Substitutions in a minibinder against peroxynitrite isomerase

The target was a peroxynitrite isomerase from Actinomycetes, and the sequence used may represent a single domain of it. The site lay across a set of beta strands and their adjoining loops.

Target sequence: MELHDDVAPYAFLLGTWTGPGRGHYPTIEPFTYTETLTFAALPGKPFLRLEQRTASPEGRPMHTEVGFLRFPGAHGVELVLAQPTGQTELLEGESSADRRTLTLASTSVARTATAKRVDATERVYTLDEAGTRLRTLFRMAAVGEDMTDHLHSDLIKEER

Starting binder: SQEPYEAFKLMLRFAFRFYKQQLKQLLEDKGGEATKEDFQKVYRNYLNNIKDVKQTYKDMLAAEAAAKAQ

Structure prediction before any mutation:
Amino acid sequence: MELHDDVAPYAFLLGTWTGPGRGHYPTIEPFTYTETLTFAALPGKPFLRLEQRTASPEGRPMHTEVGFLRFPGAHGVELVLAQPTGQTELLEGESSADRRTLTLASTSVARTATAKRVDATERVYTLDEAGTRLRTLFRMAAVGEDMTDHLHSDLIKEER
Amino acid sequence: SQEPYEAFKLMLRFAFRFYKQQLKQLLEDKGGEATKEDFQKVYRNYLNNIKDVKQTYKDMLAAEAAAKAQ
């Protein structure tokens, strides 16, 4: 596949990553889940498509989100996301010098009239040195709560 | 390596930016009726956020060390 120059340095993300995660937030009981996170390119396009879903340990669907990653300039990272709970996130941040860590914070979180308000989010994606494990961190400030860690996942790239 | 530290520094900048946003929101919501307690809560949230960011940095370093030991 022909990769756009903006995307090519991040080709290690391409594919499907699966593994366990854990969740915590002040208003809910701690829980665990399995996450599937997929990054896909389109030929010659300067962005990646992102798709995420989680399931309970018993296999019940829990959460999903879809969006796009953009890579402006040398180390700029932008992420736009939509959630079925009625929110959208616009996030901006930077990649590390080796591009294996993406660190983002929301610049805007919008919602439909009936969706719960989320004031801010932060997301960190960390690929290990060997390129075989991807760790994710999602932090959230909901109405009435401070910015705090919400979800952590440890993922391994699936072989076909 | 320097990658966890780069992320840590950026997350500290995000924490301060969020603190400023919360102060702005407090003033928009209450104006001159904002109390000392309102400001103290926003500052306390900032300090707690910093504590969490520091813990995240420690976790990144631990994960990096565990991977290299393999």

The binder was a 70-residue miniprotein that met the site with two helices. Each trial was made on, and compared with, the best design so far, called the parent. All structures and outcomes came from computation, and none was measured in an assay.

Trial 1 assessed R17L, and the variant was predicted to fall far short of the parent. Binder Arg17, on the first helix, had only grazed target Ala105 and Ser106, yet with leucine the binder could not be placed reliably. Such light contact did not explain so large a loss.

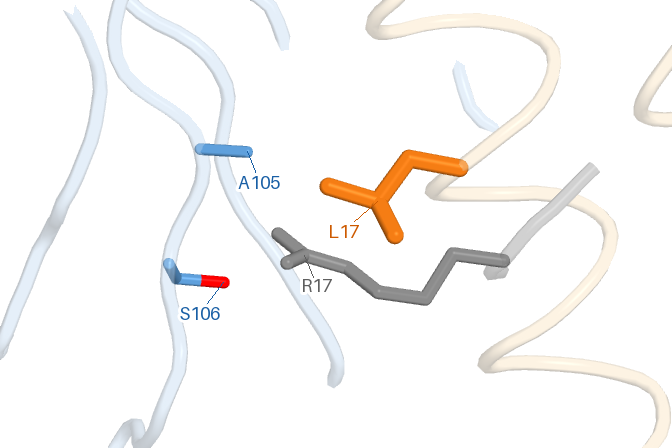
R17L is shown beside target Ala105 and Ser106, with the old side chain in gray, the new one in orange and target residues in blue. Each close-up shows one of several predicted models, with close polar atoms joined by dashes; the text goes by what most predictions agree on, which may be fewer bonds.

Trial 2 indicated that L10Y would probably compromise binding severely. Binder Leu10, on the first helix, had rested against target Glu94 and Thr103, and the tyrosine variant gave no dependable complex. The aromatic ring may have been too bulky for a space that suited leucine.

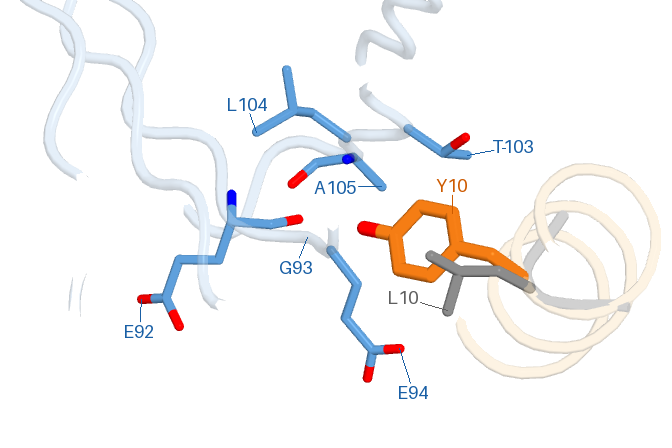
L10Y is laid onto the parent's pose, near target Glu92, Gly93, Glu94, Thr103, Leu104 and Ala105.

Trial 3 evaluated D52S, and this binder was predicted to bind more strongly than the parent. On the second helix, binder Asp52 had hydrogen-bonded to target Thr148, whereas serine bonded to target Arg139. Elsewhere, binder Met11 moved from target Val124 to Arg139, binder Arg13 gained a salt bridge with target Glu94, and binder Asn48 gained a hydrogen bond to target Asp146. Removing a negative charge near target Asp149 may have let the helices settle better. D52S was carried forward.

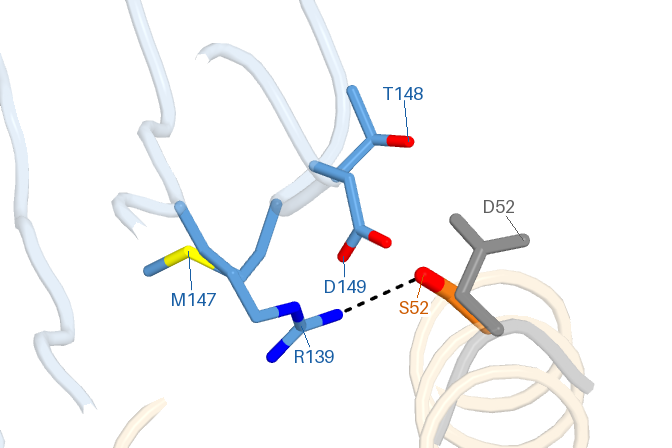
D52S is shown with target Arg139, Met147, Thr148 and Asp149.

Under N49E, in trial 4, the modelled interface became much weaker. Binder Asn49, on the second helix, had hydrogen-bonded to target Arg139 and lain against Met147. With glutamate, no trustworthy binding arrangement emerged. Although glutamate can pair with arginine, its extra length, or its charge near the target's acidic residues, may have outweighed that attraction.

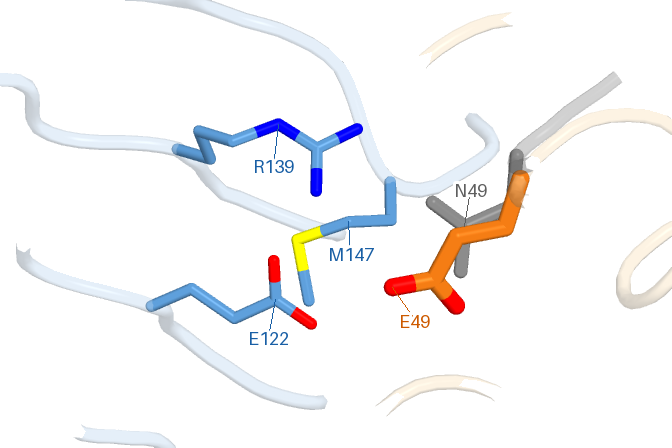
N49E is shown with target Glu122, Arg139 and Met147.

Trial 5 assessed L10H, which was predicted to underperform the parent by a wide margin. Histidine kept leucine's contacts with target Glu94 and Thr103, but the surroundings changed. Binder Glu6 lost its hold on target Ser96 and Ala97, binder Met11 exchanged target Arg139 for Glu122, and binder Phe14 reached target Ala120. A flat, polar ring apparently seated the first helix less well than leucine did.

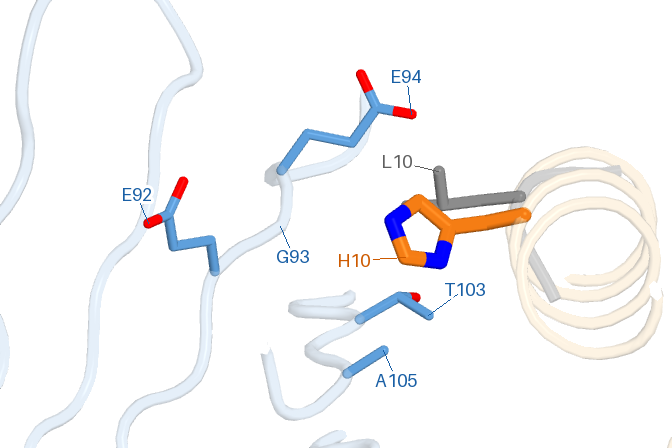
L10H is shown with target Glu92, Gly93, Glu94, Thr103 and Ala105.

Trial 6 suggested that Q70S would probably leave binding about unchanged. Neither glutamine nor serine at the binder's C-terminal tip made lasting contact with the target, which fitted the result. The parent was retained.

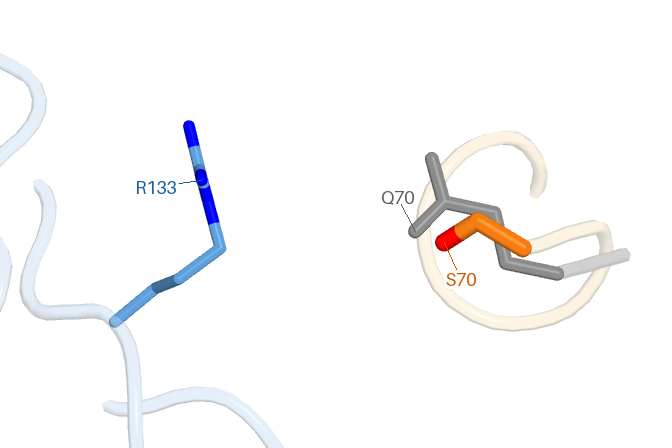
Q70S is shown with target Arg133.

Trial 7 evaluated M11K, and predicted binding was far weaker than the parent's. Binder Met11, on the first helix, had leaned on target Arg139, and the lysine variant could not be positioned with confidence. Placing a positive charge beside arginine, where a nonpolar side chain had been, likely introduced repulsion.

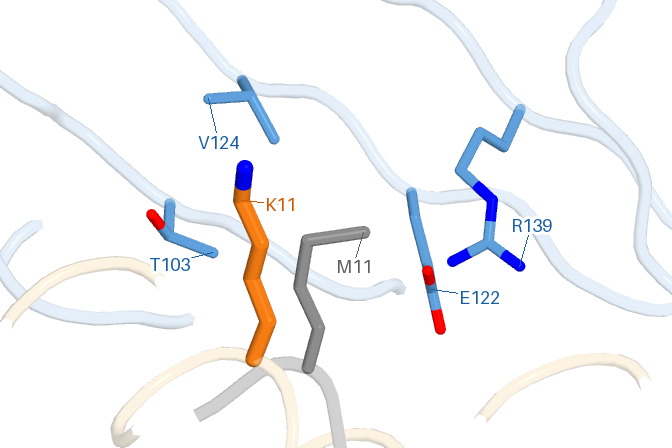
M11K is shown with target Thr103, Glu122, Val124 and Arg139.

Under R17Y/N45H, in trial 8, the computed interface became neither stronger nor weaker. Binder Tyr17 gave up arginine's faint contacts with target Ala105, Ser106 and Thr107. On the second helix, binder His45 hydrogen-bonded to target Asp146, which asparagine had simply rested against. The effects could not be separated, but arginine at position 17 was evidently replaceable in this pairing. Neither substitution was kept.

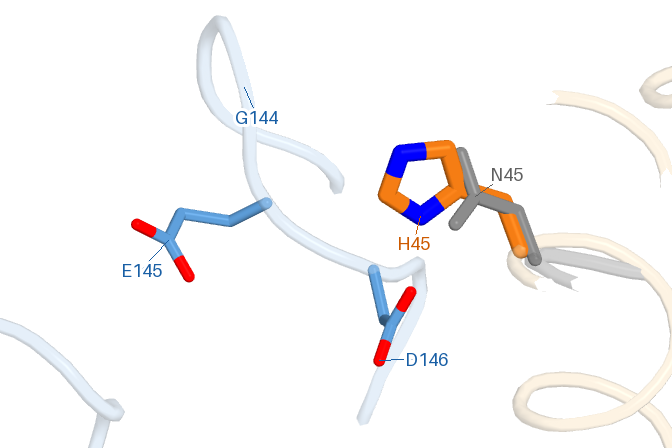
N45H is shown with target Gly144, Glu145 and Asp146.

Trial 9 assessed N45Y, and the variant was predicted to perform like the parent. Binder Tyr45 lay against target Asp146 much as asparagine had. This position beside a target loop seemed to have room for a large ring but gained nothing from it, so the parent stood.

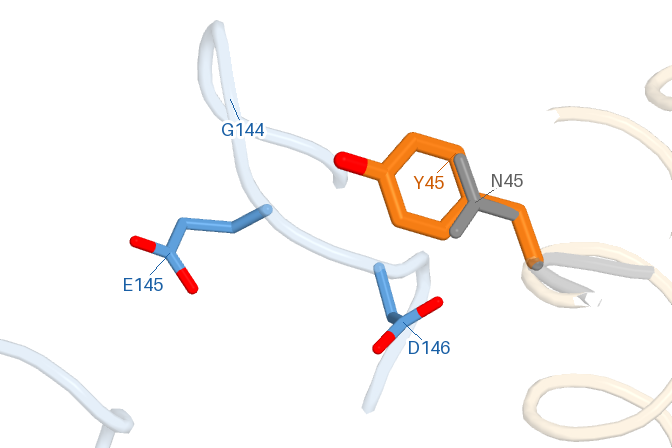
N45Y is shown with target Gly144, Glu145 and Asp146.

Trial 10 indicated that R13V would probably leave binding essentially untouched. Binder Arg13, on the first helix, had formed a salt bridge with target Glu94, while valine made no persistent contact. Ion pairs open to water often contribute little, which may have been the case here. The substitution was not kept.

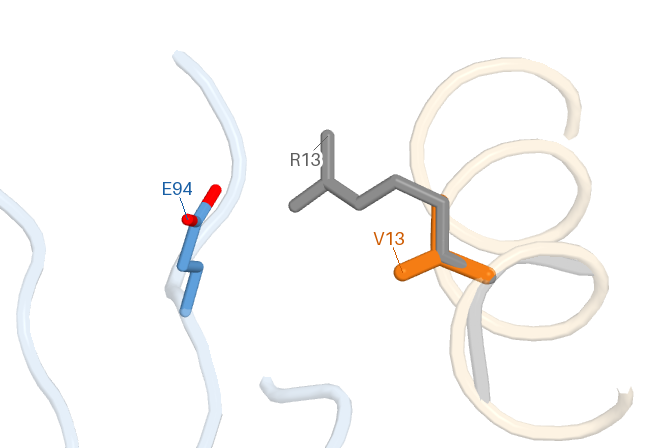
R13V is shown with target Glu94.

Trial 11 evaluated E6S/L10N, and this binder was predicted to bind more weakly than the parent. Binder Glu6, early in the first helix, had contacted target Ser96 and hydrogen-bonded to the backbone of Ala97, but the shorter serine only brushed Ser96. Binder Asn10 stayed against target Glu94 and Thr103 and added a hydrogen bond to Glu94. The loss could have come from reduced reach at position 6, added polarity at position 10, or both.

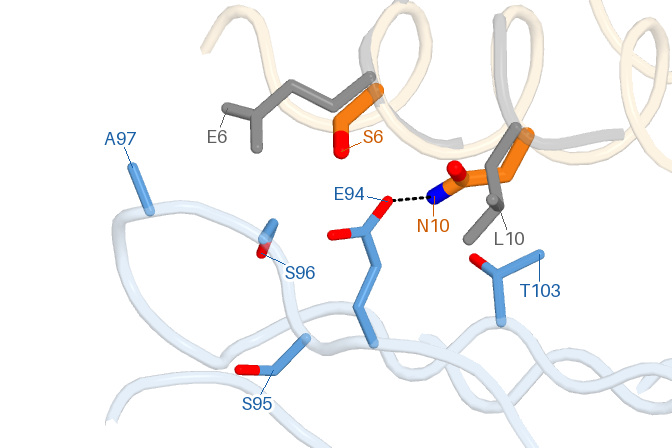
E6S/L10N is shown with target Glu94, Ser95, Ser96, Ala97 and Thr103.

Under N45S, in trial 12, the predicted interface became stronger. Binder Ser45 formed a hydrogen bond to target Asp146 in place of asparagine's simple contact. Histidine had also made such a bond, alongside R17Y, without a net gain, so the advantage may have lain in how well a compact hydroxyl fitted against the carboxylate. N45S joined D52S in the parent.

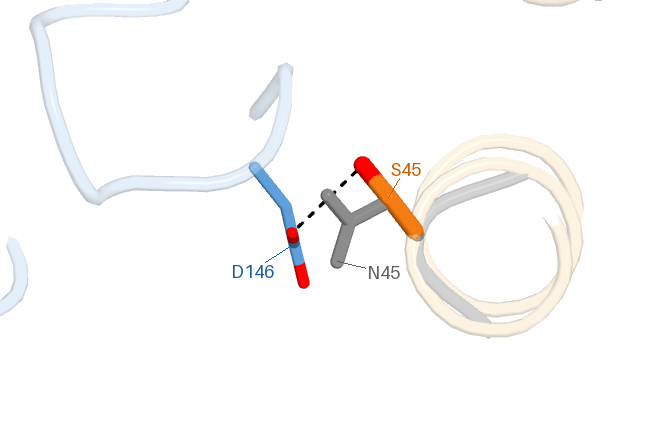
N45S is shown with target Asp146.

Trial 13 assessed F14T, which fared far worse than the parent in the prediction. Binder Phe14, on the first helix, had covered target Thr103, Leu104, Ala105 and Glu122, and threonine reached only Glu122. The binder shifted, with its Glu3 leaving target Ser96 and Asp98 for Asp128 and Glu129, and its Phe18 meeting target Ala105. The broad ring had probably anchored the helix on the strands.

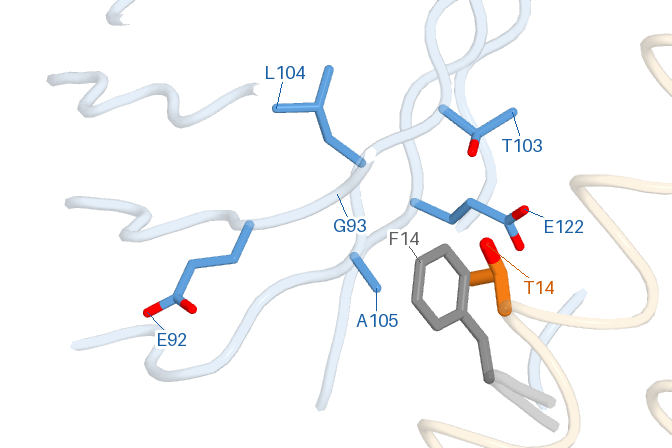
F14T is shown with target Thr103, Leu104, Ala105 and Glu122.

Trial 14 suggested that F18Q would probably compromise binding. Binder Phe18, a turn further along the first helix, had nestled against target Ala120, Ala141 and Met147. Glutamine only skimmed these and target Glu122, and a new hydrogen bond from binder Ser52 to target Thr148 did not compensate. A polar amide seemed a poor match for this nonpolar patch.

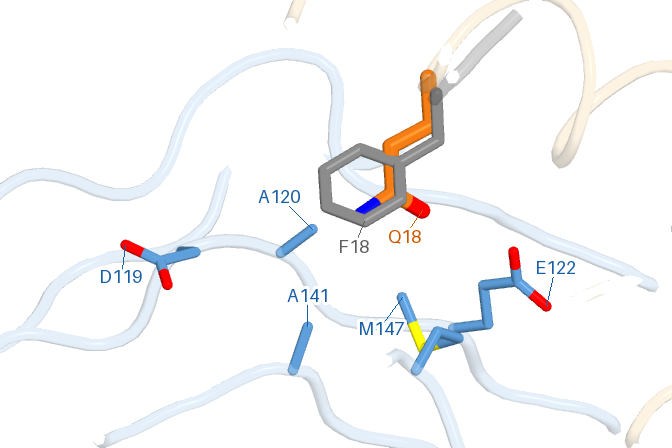
F18Q is shown with target Asp119, Ala120, Glu122, Ala141 and Met147.

Trial 15 evaluated F14W, and this binder was expected to bind much more weakly than the parent. Tryptophan kept phenylalanine's contacts and added target Gly93, while binder Ser52 gained a hydrogen bond to target Thr148. However, binder Glu6 came away from target Ser96 and Ala97, and binder Met11 from target Arg139. The larger ring may have propped the early part of the helix off the surface.

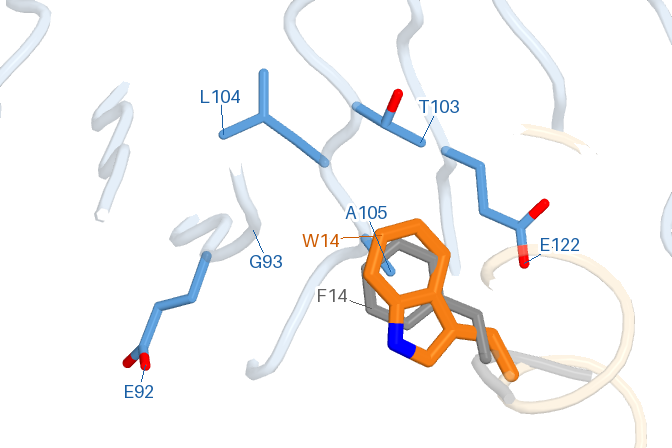
F14W is shown with target Gly93, Thr103, Leu104, Ala105 and Glu122.

Under E3A/A67D, in trial 16, the modelled interface grew stronger. Binder Glu3, at the start of the first helix, had lain against target Ser96 and the similarly charged Asp98. Alanine removed that charge and only lightly touched those residues and target Thr101. Late in the second helix, binder Ala67 had made no regular contact, whereas aspartate formed a salt bridge with target Arg135, though close to the target's negative Asp128. Relieved repulsion, the new ion pair or both could have accounted for the gain. The pair was carried forward.

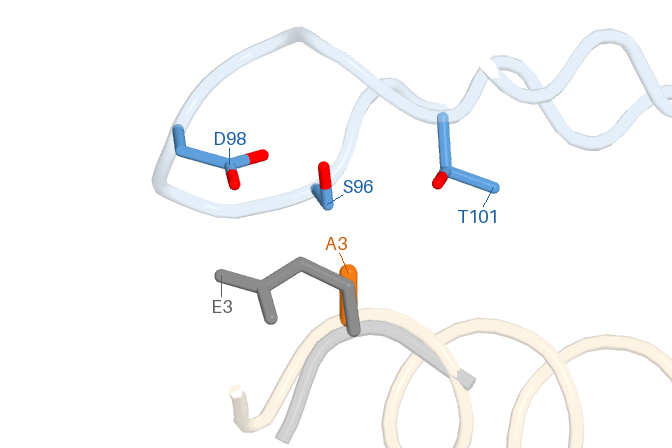
E3A is shown with target Ser96, Asp98 and Thr101.

Trial 17 assessed F18K, and the variant was predicted to underperform the parent. Binder Lys18 still met target Met147 but lost phenylalanine's contacts with Ala120 and Ala141, and binder Met11 parted from target Arg139. As with glutamine, a flexible chain with a polar tip probably could not cover the patch as the ring had.

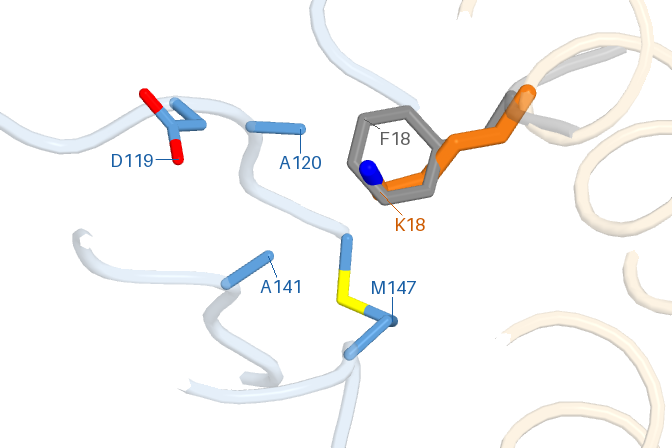
F18K is shown with target Asp119, Ala120, Ala141 and Met147.

The best design of the series came from trial 16 and carried E3A/N45S/D52S/A67D. It ranked far above the starting binder, and its interface was predicted with confidence.

Final binder: SQAPYEAFKLMLRFAFRFYKQQLKQLLEDKGGEATKEDFQKVYRSYLNNIKSVKQTYKDMLAAEAADKAQ

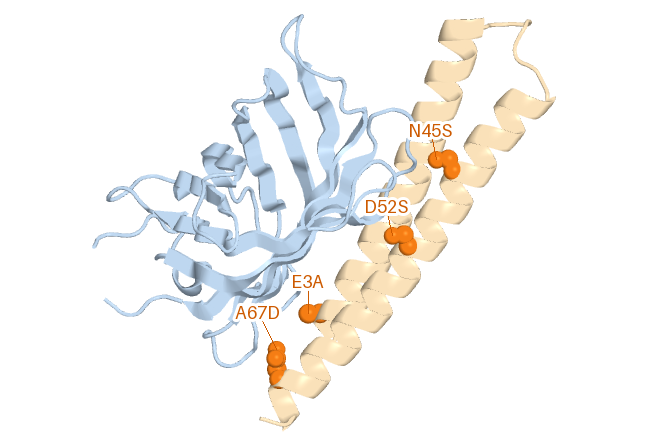
The whole final complex is shown with the target in pale blue, the binder in pale orange and the side chains that differ from the start as orange spheres.

On the binder's first helix, the predictions favored a closely fitted nonpolar face. Leu10 lay against target Glu94 and Thr103, Met11 against target Arg139, Phe14 over target Thr103 to Ala105, and Phe18 on target Ala120, Ala141 and Met147. Size appeared to matter along with chemistry, since both a smaller and a larger residue at position 14 did far worse than phenylalanine.

On the second helix, the predictions favored short, neutral hydrogen-bonding side chains: binder Ser45 facing target Asp146, Asn49 facing target Arg139, and Ser52 facing target Arg139 and Asp149. Toward the binder's ends, alanine at position 3 and aspartate at position 67 were favored as a pair. Binder positions 13 and 70 tolerated the substitutions tried.

The binder changes that the predictions argued against were tyrosine or histidine at position 10, lysine at 11, threonine or tryptophan at 14, polar or charged chains at 18, acidic residues at 49 and 52, the E6S/L10N pair and, for unclear reasons, leucine at 17. An added contact was not sufficient on its own, and the better predicted designs kept the nonpolar face intact while adjusting charges and hydrogen bonds around it.